The surface this nanobody covers runs from the end of a helix, through a loop with exposed backbone, and onto a strand, with a second helical stretch alongside. It belongs to a bacterial stress-response A/B barrel domain-containing protein. Every structure here is predicted, and every effect comes from comparing computed interfaces rather than from measurement.

Target sequence: MQHVVIVWLKDHGSQAARQQYIENSRRLGQLPMVLSYQVGTVLTADRAVVDGSYDVGIVATFENEQALQDYLAHPEHRKVIEESLKPLVEKAVVYDFKESN

Starting nanobody: QVQLQESGGGLVQPGGSLRLSCIASGRLPDDSVMGWFRQVPGKERTFVSGIVWDDGTTYYVNSVKGRFTISRDRAKNTVYLQMNSLKPEDTAVYYCAAKRVNSRNRYWGQGTQVTVSS

The predicted pose of the binder on its target:
């Protein structure tokens, strides 16, 4: 299952702020229930459907919904969010979905 | 590319101990997480324990806390799982695994059988 997070930083467009967010987020990808964790900066394109207004994108994968809930409830996840990520963030949007067979 | 080779499985009586080893071929980046999973035939592979390669932070599934200890030796590129107070429910194939942040690749060993039987 896929956990997608799109992040707008308070210091929008700053390369230093984007890198700080990415570095601070790495502990989340190390949590045991996370199968893969991809984090990076926005890509823009001259295509109307491409939203380039954000700063950082994350895709994390989990075996099932229970693993995602265990991730969200994990003390280290809460600590990283509150202490290291939230202070940098203006806005975040989350999209959770599961693969269709 | 990282290749993983497990050893140390076997047959043991309830209450006994085993030590699993997993040797990695190739360099493990500092942000790697090494770990152990187990699988009973007909069921999904489930998490047992993990260790962050760089700082040694450890994780355990609740059912093994206090009985199993994960450790690593960075010089030998090896991860260990010390399994004490073994129970019949611990019977499974144990797989070594490795992952890193910003990689889609997770690497698996071939597995080592652990059997706990009276």
């Amino acid at each position: 299952m896929q956990h997608v997070v799109i992040v707008w930083l308070k210091d929008h467009g700053s390369q230093a702020a984007r890198q700080q967010y990415i570095e601070n987020s790495r502990r989340l990808g190390q949590l045991p229930m996370v199968l893969s964790y991809q984090v990076g900066t926005v890509l823009t394109a001259d295509r109307a459907v491409v939203d380039g207004s954000y700063d950082v994108g994350i895709v994390a994968t989990f075996e099932n919904e229970q693993a995602l809930q265990d991730y969200l409830a994990h003390p280290e996840h809460r600590k990283v969010i509150e202490e290291s990520l939230k202070p940098l963030v203006e806005k975040a949007v989350v999209y959770d979905f599961k693969e269709s067979n | 590319q990282v290749q993983l080779q497990e050893s140390g499985g076997g047959l043991v009586q309830p209450g006994g101990s085993l030590r699993l080893s997993c040797i990695a071929s190739g360099r493990l980046p500092d942000d790697s997480v090494m770990g152990w999973f187990r699988q009973v035939p007909g069921k999904e592979r489930t998490f047992v324990s993990g260790i962050v390669w760089d700082d040694g932070t450890t994780y355990y599934v609740n059912s093994v806390k206090g009985r199993f200890t994960i450790s690593r030796d960075r010089a030998k590129n090896t991860v260990y799982l010390q399994m004490n107070s073994l129970k019949p429910e611990d019977t499974a194939v144990y797989y070594c695994a490795a992952k890193r942040v910003n990689s889609r690749n997770r690497y698996w060993g071939q597995g080592t059988q652990v059997t706990v039987s009276s």

Numbering is sequential along each chain and follows no antibody scheme. Replacements are always in the binder, and each mutant is compared with the parent sequence, meaning the best design so far.

We begin with p.Val101Ala in CDR3, where the valine rests against target Arg26 and Gly29. In predicted binding, this mutant underperforms the parent sequence. It cannot be placed reliably on the target, so there are no new contacts to read. Alanine may cover too little of the helix in this setting.

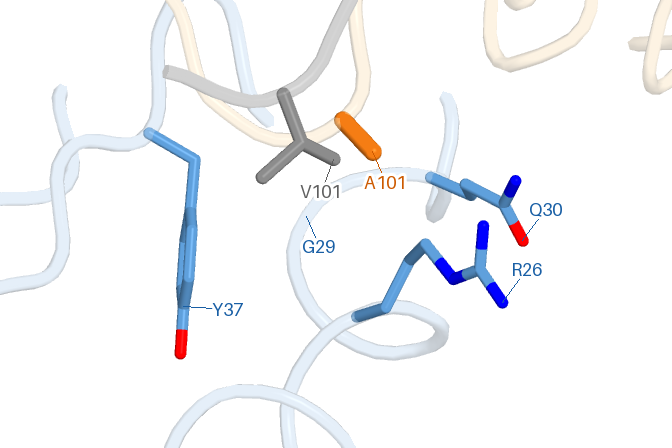
The p.Val101Ala site with target Arg26, Gly29, Gln30 and Tyr37, with the old side chain gray, the new one orange and target residues blue. Each close-up shows one of several predicted models, with close polar atoms joined by dashes; the text follows the consensus of the predictions, so the two can differ.

The next replacement is p.Asn102Thr. This CDR3 asparagine pairs backbone to backbone with target Tyr37 and hydrogen-bonds to the main chain of target Val39. The modelled effect is a looser hold, with no dependable pose. Threonine, branched close to its backbone, may fit poorly along the strand.

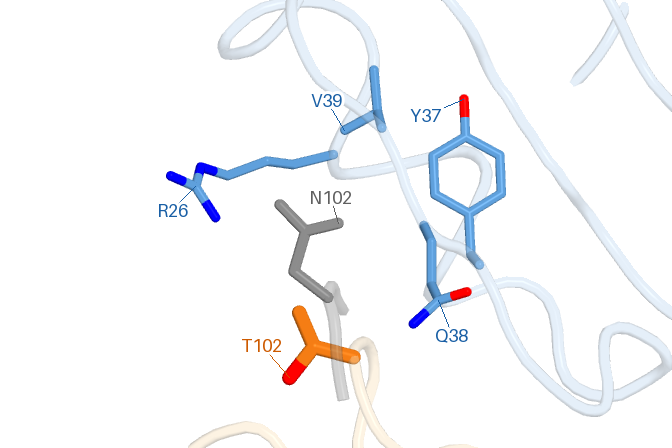
The p.Asn102Thr site with target Arg26, Tyr37, Gln38 and Val39.

In CDR2, p.Val52Ser alters a valine lying against target Gln30. Here the predicted binding is weaker than that of the parent sequence. The docking is uncertain, perhaps because the starting interface needs the valine's nonpolar contact.

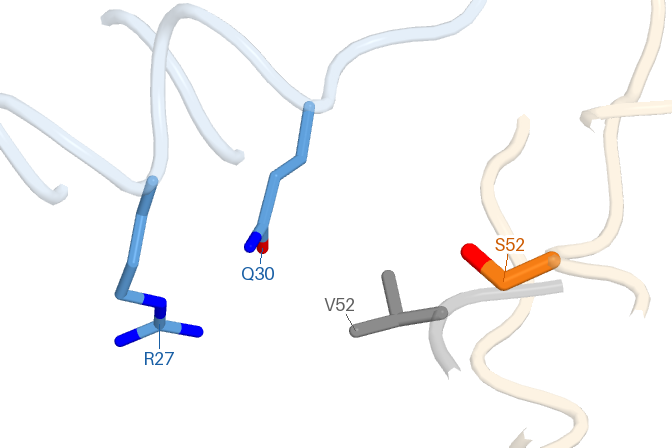
The p.Val52Ser site beside target Arg27 and Gln30.

With p.Lys99Gly, CDR3 exchanges a lysine that touches target Gln30 and hydrogen-bonds to the backbone of target Gly29, Leu31 and Val34. The mutant is expected to bind less well than the parent sequence. No trustworthy pose emerges. Glycine both removes the side chain and frees the backbone, and either could matter.

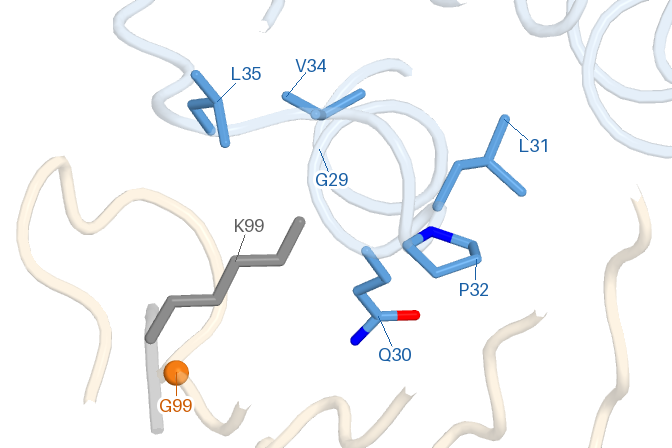
The p.Lys99Gly site with target Gly29, Gln30, Leu31 and Val34.

The same lysine, with the same bonds to the target backbone, changes in p.Lys99Thr. The computed hold is neither tighter nor looser, and the parent sequence stays. Thr99 has no steady partner, but binder Val101 now meets target Tyr37, and binder Asn102 packs against target Val39. These contacts may compensate, and the tie suggests that flexibility was part of glycine's problem.

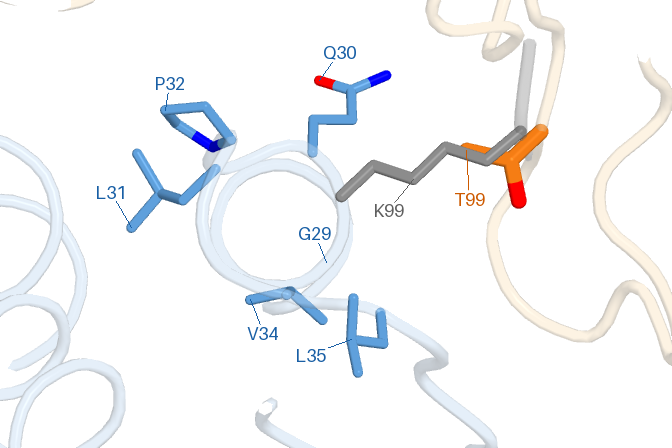
The p.Lys99Thr site with target Gly29, Gln30, Leu31 and Val34.

The p.Val101Phe mutant returns to the valine on target Arg26 and Gly29. Its binding is predicted to be weaker than the parent sequence's, and its placement is unresolved. Since both a smaller and a larger residue lose, the starting pose seems to suit something of valine's size.

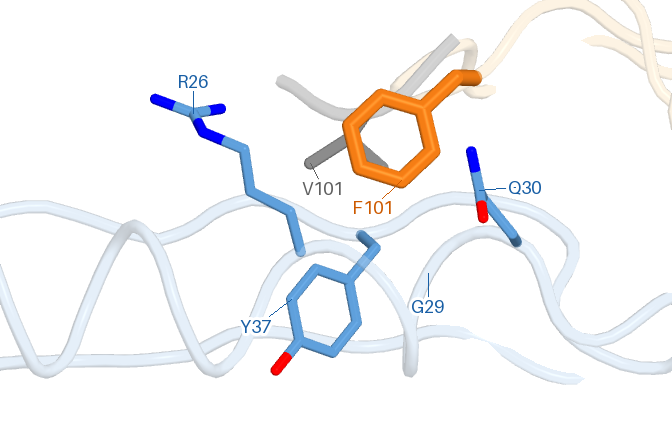
The p.Val101Phe site with target Arg26, Gly29, Gln30 and Tyr37.

Further along CDR3, p.Arg104Gln changes an arginine that only grazes target Gln38. Predicted binding falls short of the parent sequence's, and no reliable pose is found. So faint a contact does not explain the loss, though charge or loop shape might.

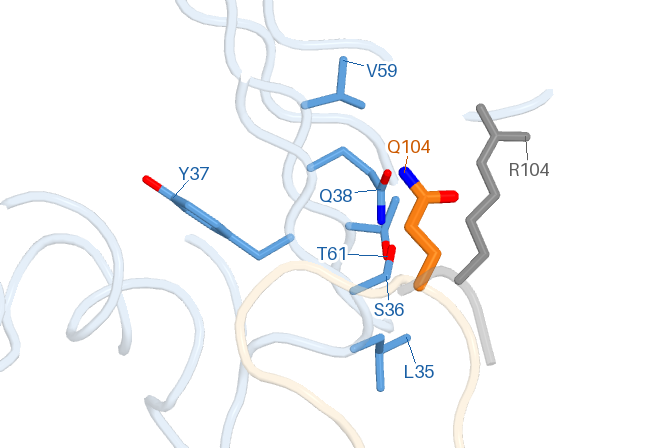
The p.Arg104Gln mutant laid onto the earlier pose, near target Leu35, Ser36, Tyr37 and Gln38.

Three replacements now come together: p.Leu28Ile, p.Lys99Arg and p.Val101Ala. The CDR1 leucine has no steady target contact, the lysine bonds to the backbone of target Gly29, Leu31 and Val34, and the valine lies on target Arg26 and Gly29. The modelled hold is far tighter, and this mutant becomes the parent sequence.

The pose shifts. Binder Arg99 keeps the lysine's hydrogen bonds, adds one to the backbone of target Leu35, and lies along target Val34 and Leu35. Binder Ala101 touches target Gln30, while Ile28 still has no partner. Elsewhere, binder Asp31 forms a salt bridge with target Arg26, and framework Phe37 and Phe47 close on target Leu35. In exchange, binder Phe47 leaves target Pro32, binder Tyr59 leaves target Leu31, and binder Asn102 loses its pairing with target Tyr37.

Arginine's broad guanidinium group can donate to several backbone carbonyls at once, which plausibly suits this loop. Alanine, unfavorable alone, may fit the shifted pose. Still, no single replacement can be given the credit.

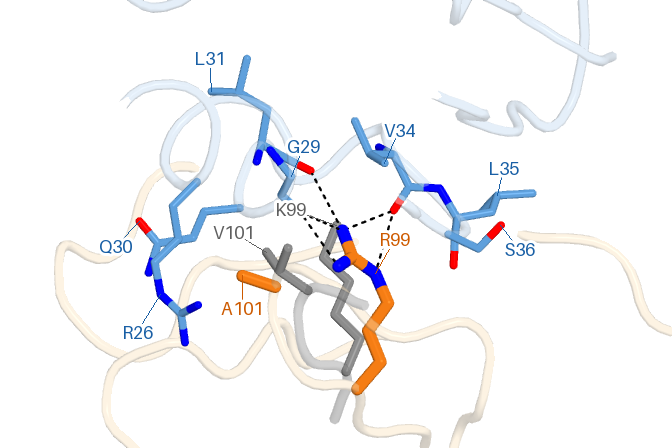
The p.Lys99Arg and p.Val101Ala sites with target Arg26, Gly29, Gln30, Leu31, Val34 and Leu35.

Next, p.Arg104Glu reverses the charge of an arginine that now rests on target Gln38. The binding computed here is far weaker than the parent sequence's, with no credible pose. Together with the glutamine result, this suggests that arginine's charge or reach matters, although it forms no salt bridge with the target.

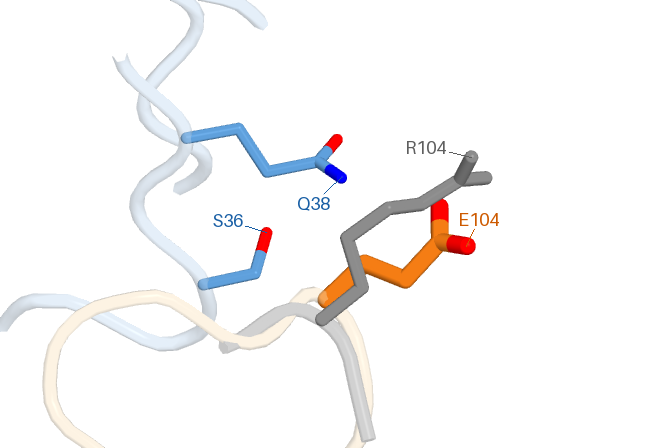
The p.Arg104Glu site beside target Ser36 and Gln38.

Another mutant combines p.Asp55Asn and p.Thr58Ile in CDR2 with p.Ala101Trp. The aspartate and threonine just brush target Arg27 and Pro32, respectively, and the alanine sits on target Gln30. Its predicted binding greatly underperforms the parent sequence's. Asn55 still brushes target Arg27 and Ile58 loses contact, while Trp101 spreads over target Ile22, Arg26, Gly29, Gln30, Tyr37 and Val39. The binder shifts, bringing its Glu44 to target Asn64 and its Phe47 back to target Pro32, but Phe47 leaves target Leu35 and Glu63, and the salt bridge to target Arg26 breaks. The bulky ring may displace better contacts than it makes, though its effect is not isolated.

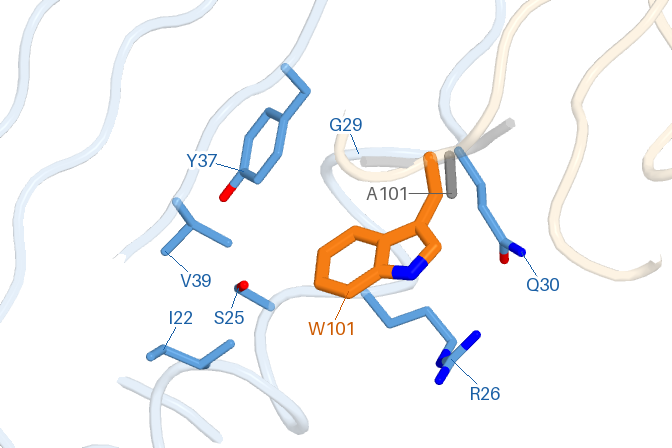
The p.Ala101Trp site among target Ile22, Arg26, Gly29, Gln30, Tyr37 and Val39.

In p.Thr58Met, only the threonine skimming target Pro32 changes. The expected effect is a far looser hold. Met58 has no steady target contact, and binder Arg100 moves away from the like-charged target Arg26, which ought to help. The contacts do not explain this result, but it cautions against blaming tryptophan alone for the previous one.

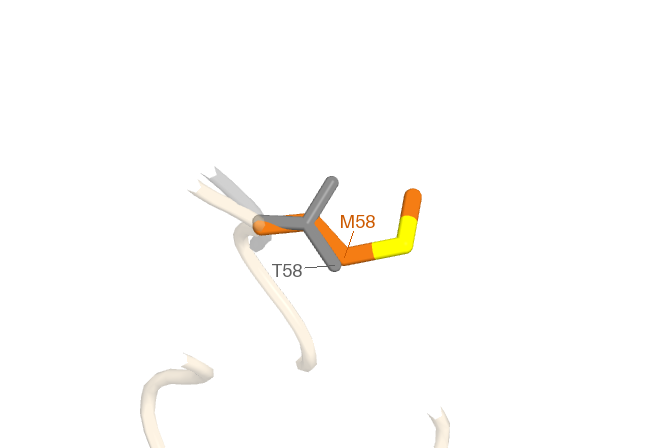
The p.Thr58Met site, with the old binder laid onto the new pose and no target residue near enough to draw.

Now consider p.Ile51Val in CDR2 with p.Ser103Trp and p.Arg106Tyr in CDR3. The isoleucine lightly touches target Pro32, the serine skims target Ser36 to Gln38, and the arginine hydrogen-bonds to the backbone of target Leu35. This mutant's predicted binding is far weaker than the parent sequence's, and its position is uncertain. Two new aromatic rings could crowd CDR3 beside the strand, but the causes cannot be separated.

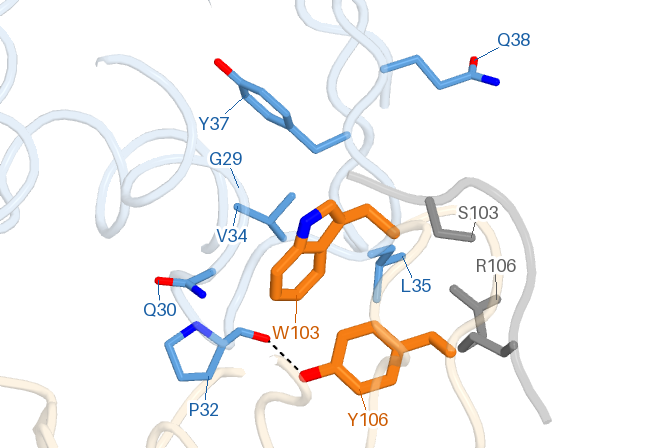
The p.Ser103Trp and p.Arg106Tyr sites with target Val34, Leu35, Tyr37 and Gln38.

The combination of p.Ala101Val, p.Ser103Asn and p.Arg104Lys changes the alanine on target Gln30, the serine beside the strand and the arginine on target Gln38. Its modelled binding trails the parent sequence's by a wide margin, without a dependable pose. Valine may no longer fit, or lysine may be a poor stand-in for arginine, but the asparagine could equally be responsible.

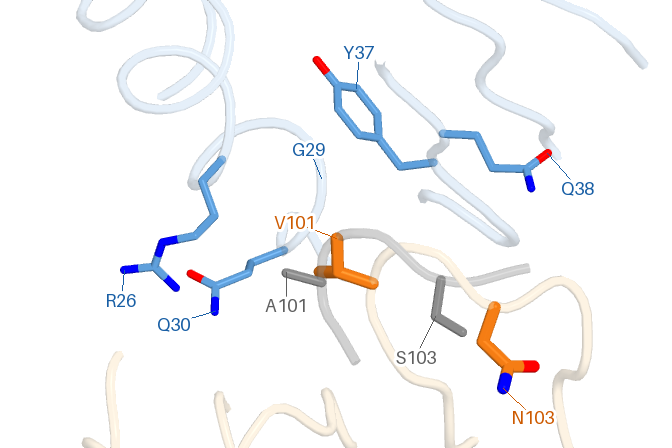
The p.Ala101Val and p.Ser103Asn sites with target Arg26, Gly29, Gln30, Tyr37 and Gln38.

Back in CDR2, p.Thr57Ile changes a threonine lying against target Pro32. The predicted hold is tighter, and the replacement joins the parent sequence. Ile57 touches the same proline. It keeps threonine's branching but has an ethyl group in place of the hydroxyl, probably a better match for the nonpolar ring.

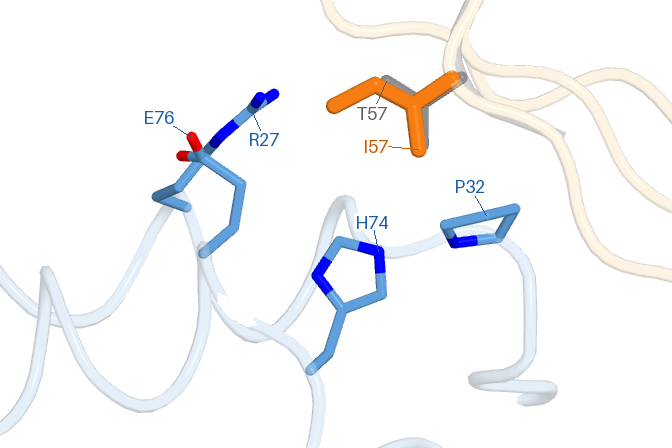
The p.Thr57Ile site with target Arg27, Pro32, His74 and Glu76.

Nearby, p.Tyr59Arg changes a tyrosine that contacts target Pro32, Met33, Ala67 and Asp70 and hydrogen-bonds to that aspartate. Binding here is computed to be far weaker than the parent sequence's, and the mutant finds no reliable placement. Arginine could in principle pair with the aspartate, but it probably cannot reproduce the ring's packing between loop and helix.

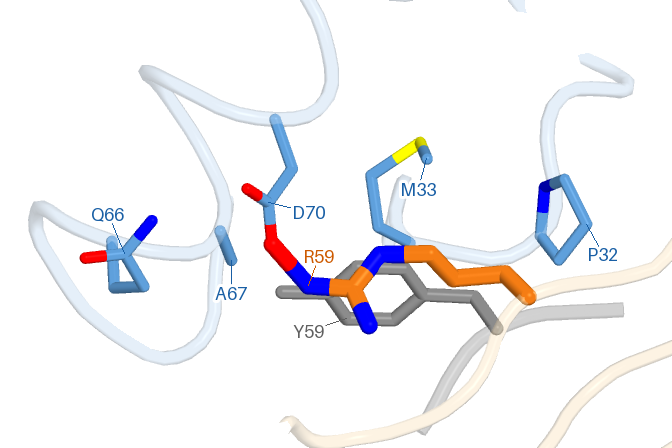
The p.Tyr59Arg site with target Pro32, Met33, Gln66, Ala67 and Asp70.

The replacement p.Val52Ser recurs, with the valine now touching both Gln30 and Pro32 of the target. Predicted binding parallels that of the parent sequence, which keeps its valine. Ser52 hydrogen-bonds to the backbone of target Gln30, binder Asp31 also meets that residue, and binder Arg99 moves a backbone bond from target Leu31 to Leu35. The serine's bond may offset lost packing, and this interface perhaps tolerates a change that the starting one could not.

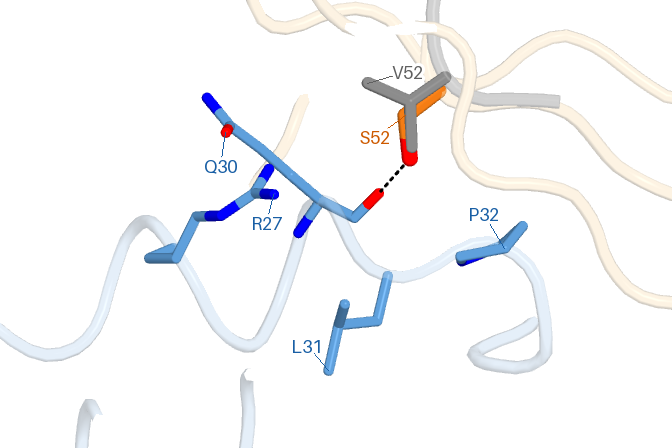
The p.Val52Ser site with target Arg27, Gln30, Leu31 and Pro32.

In CDR3, p.Asn105Tyr changes an asparagine with no steady target partner. The modelled effect is a tighter hold, and the mutant becomes the parent sequence. Tyr105 settles against target Leu35, while binder Arg106 loses its bond to that residue's backbone and binder Phe47 leaves target Met33. Covering the leucine with an aromatic ring probably outweighs these losses.

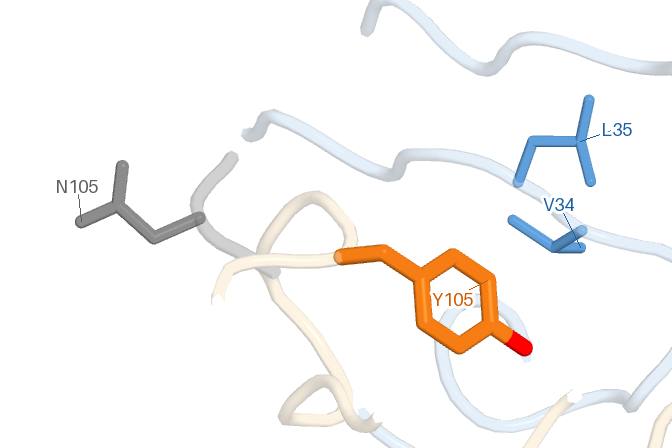
The p.Asn105Tyr site with target Val34 and Leu35, with the old binder laid onto the new pose.

This is the best design overall, predicted to bind far better than the start and with a confidently modelled interface. It carries p.Leu28Ile, p.Thr57Ile, p.Lys99Arg, p.Val101Ala and p.Asn105Tyr.

Final nanobody: QVQLQESGGGLVQPGGSLRLSCIASGRIPDDSVMGWFRQVPGKERTFVSGIVWDDGITYYVNSVKGRFTISRDRAKNTVYLQMNSLKPEDTAVYYCAARRANSRYRYWGQGTQVTVSS

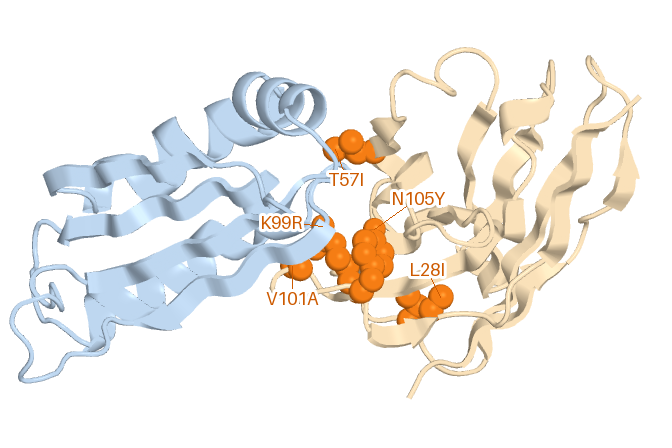
The whole final complex, with the target pale blue, the binder pale orange and side chains that differ from the start as orange spheres.

Against this target, the predictions favor nonpolar cover for its Pro32 and Leu35. Binder Val52, Ile57 and Tyr59 surround the proline, with the tyrosine also bonding to target Asp70, while binder Phe37, Phe47 and Tyr105 cover the leucine. Between these patches, the favored binder offers Arg99 as a hydrogen-bond donor to the target's exposed backbone, alongside a small Ala101, a pairing supported only as part of a combined change. At the edges, acidic binder Asp31 and Asp55 meet target Arg26 and Arg27, and binder Ser103 pairs backbones with target Tyr37.

The predictions also favor keeping binder Thr58 and Arg104, which matter more than their sparse contacts suggest. They argue against arginine at binder position 59, large aromatic rings at 101 and, at least in the starting design, glycine at 99 or threonine at 102. As binder positions 52 and 101 show, a replacement disfavored in one setting can be acceptable once the surrounding interface changes.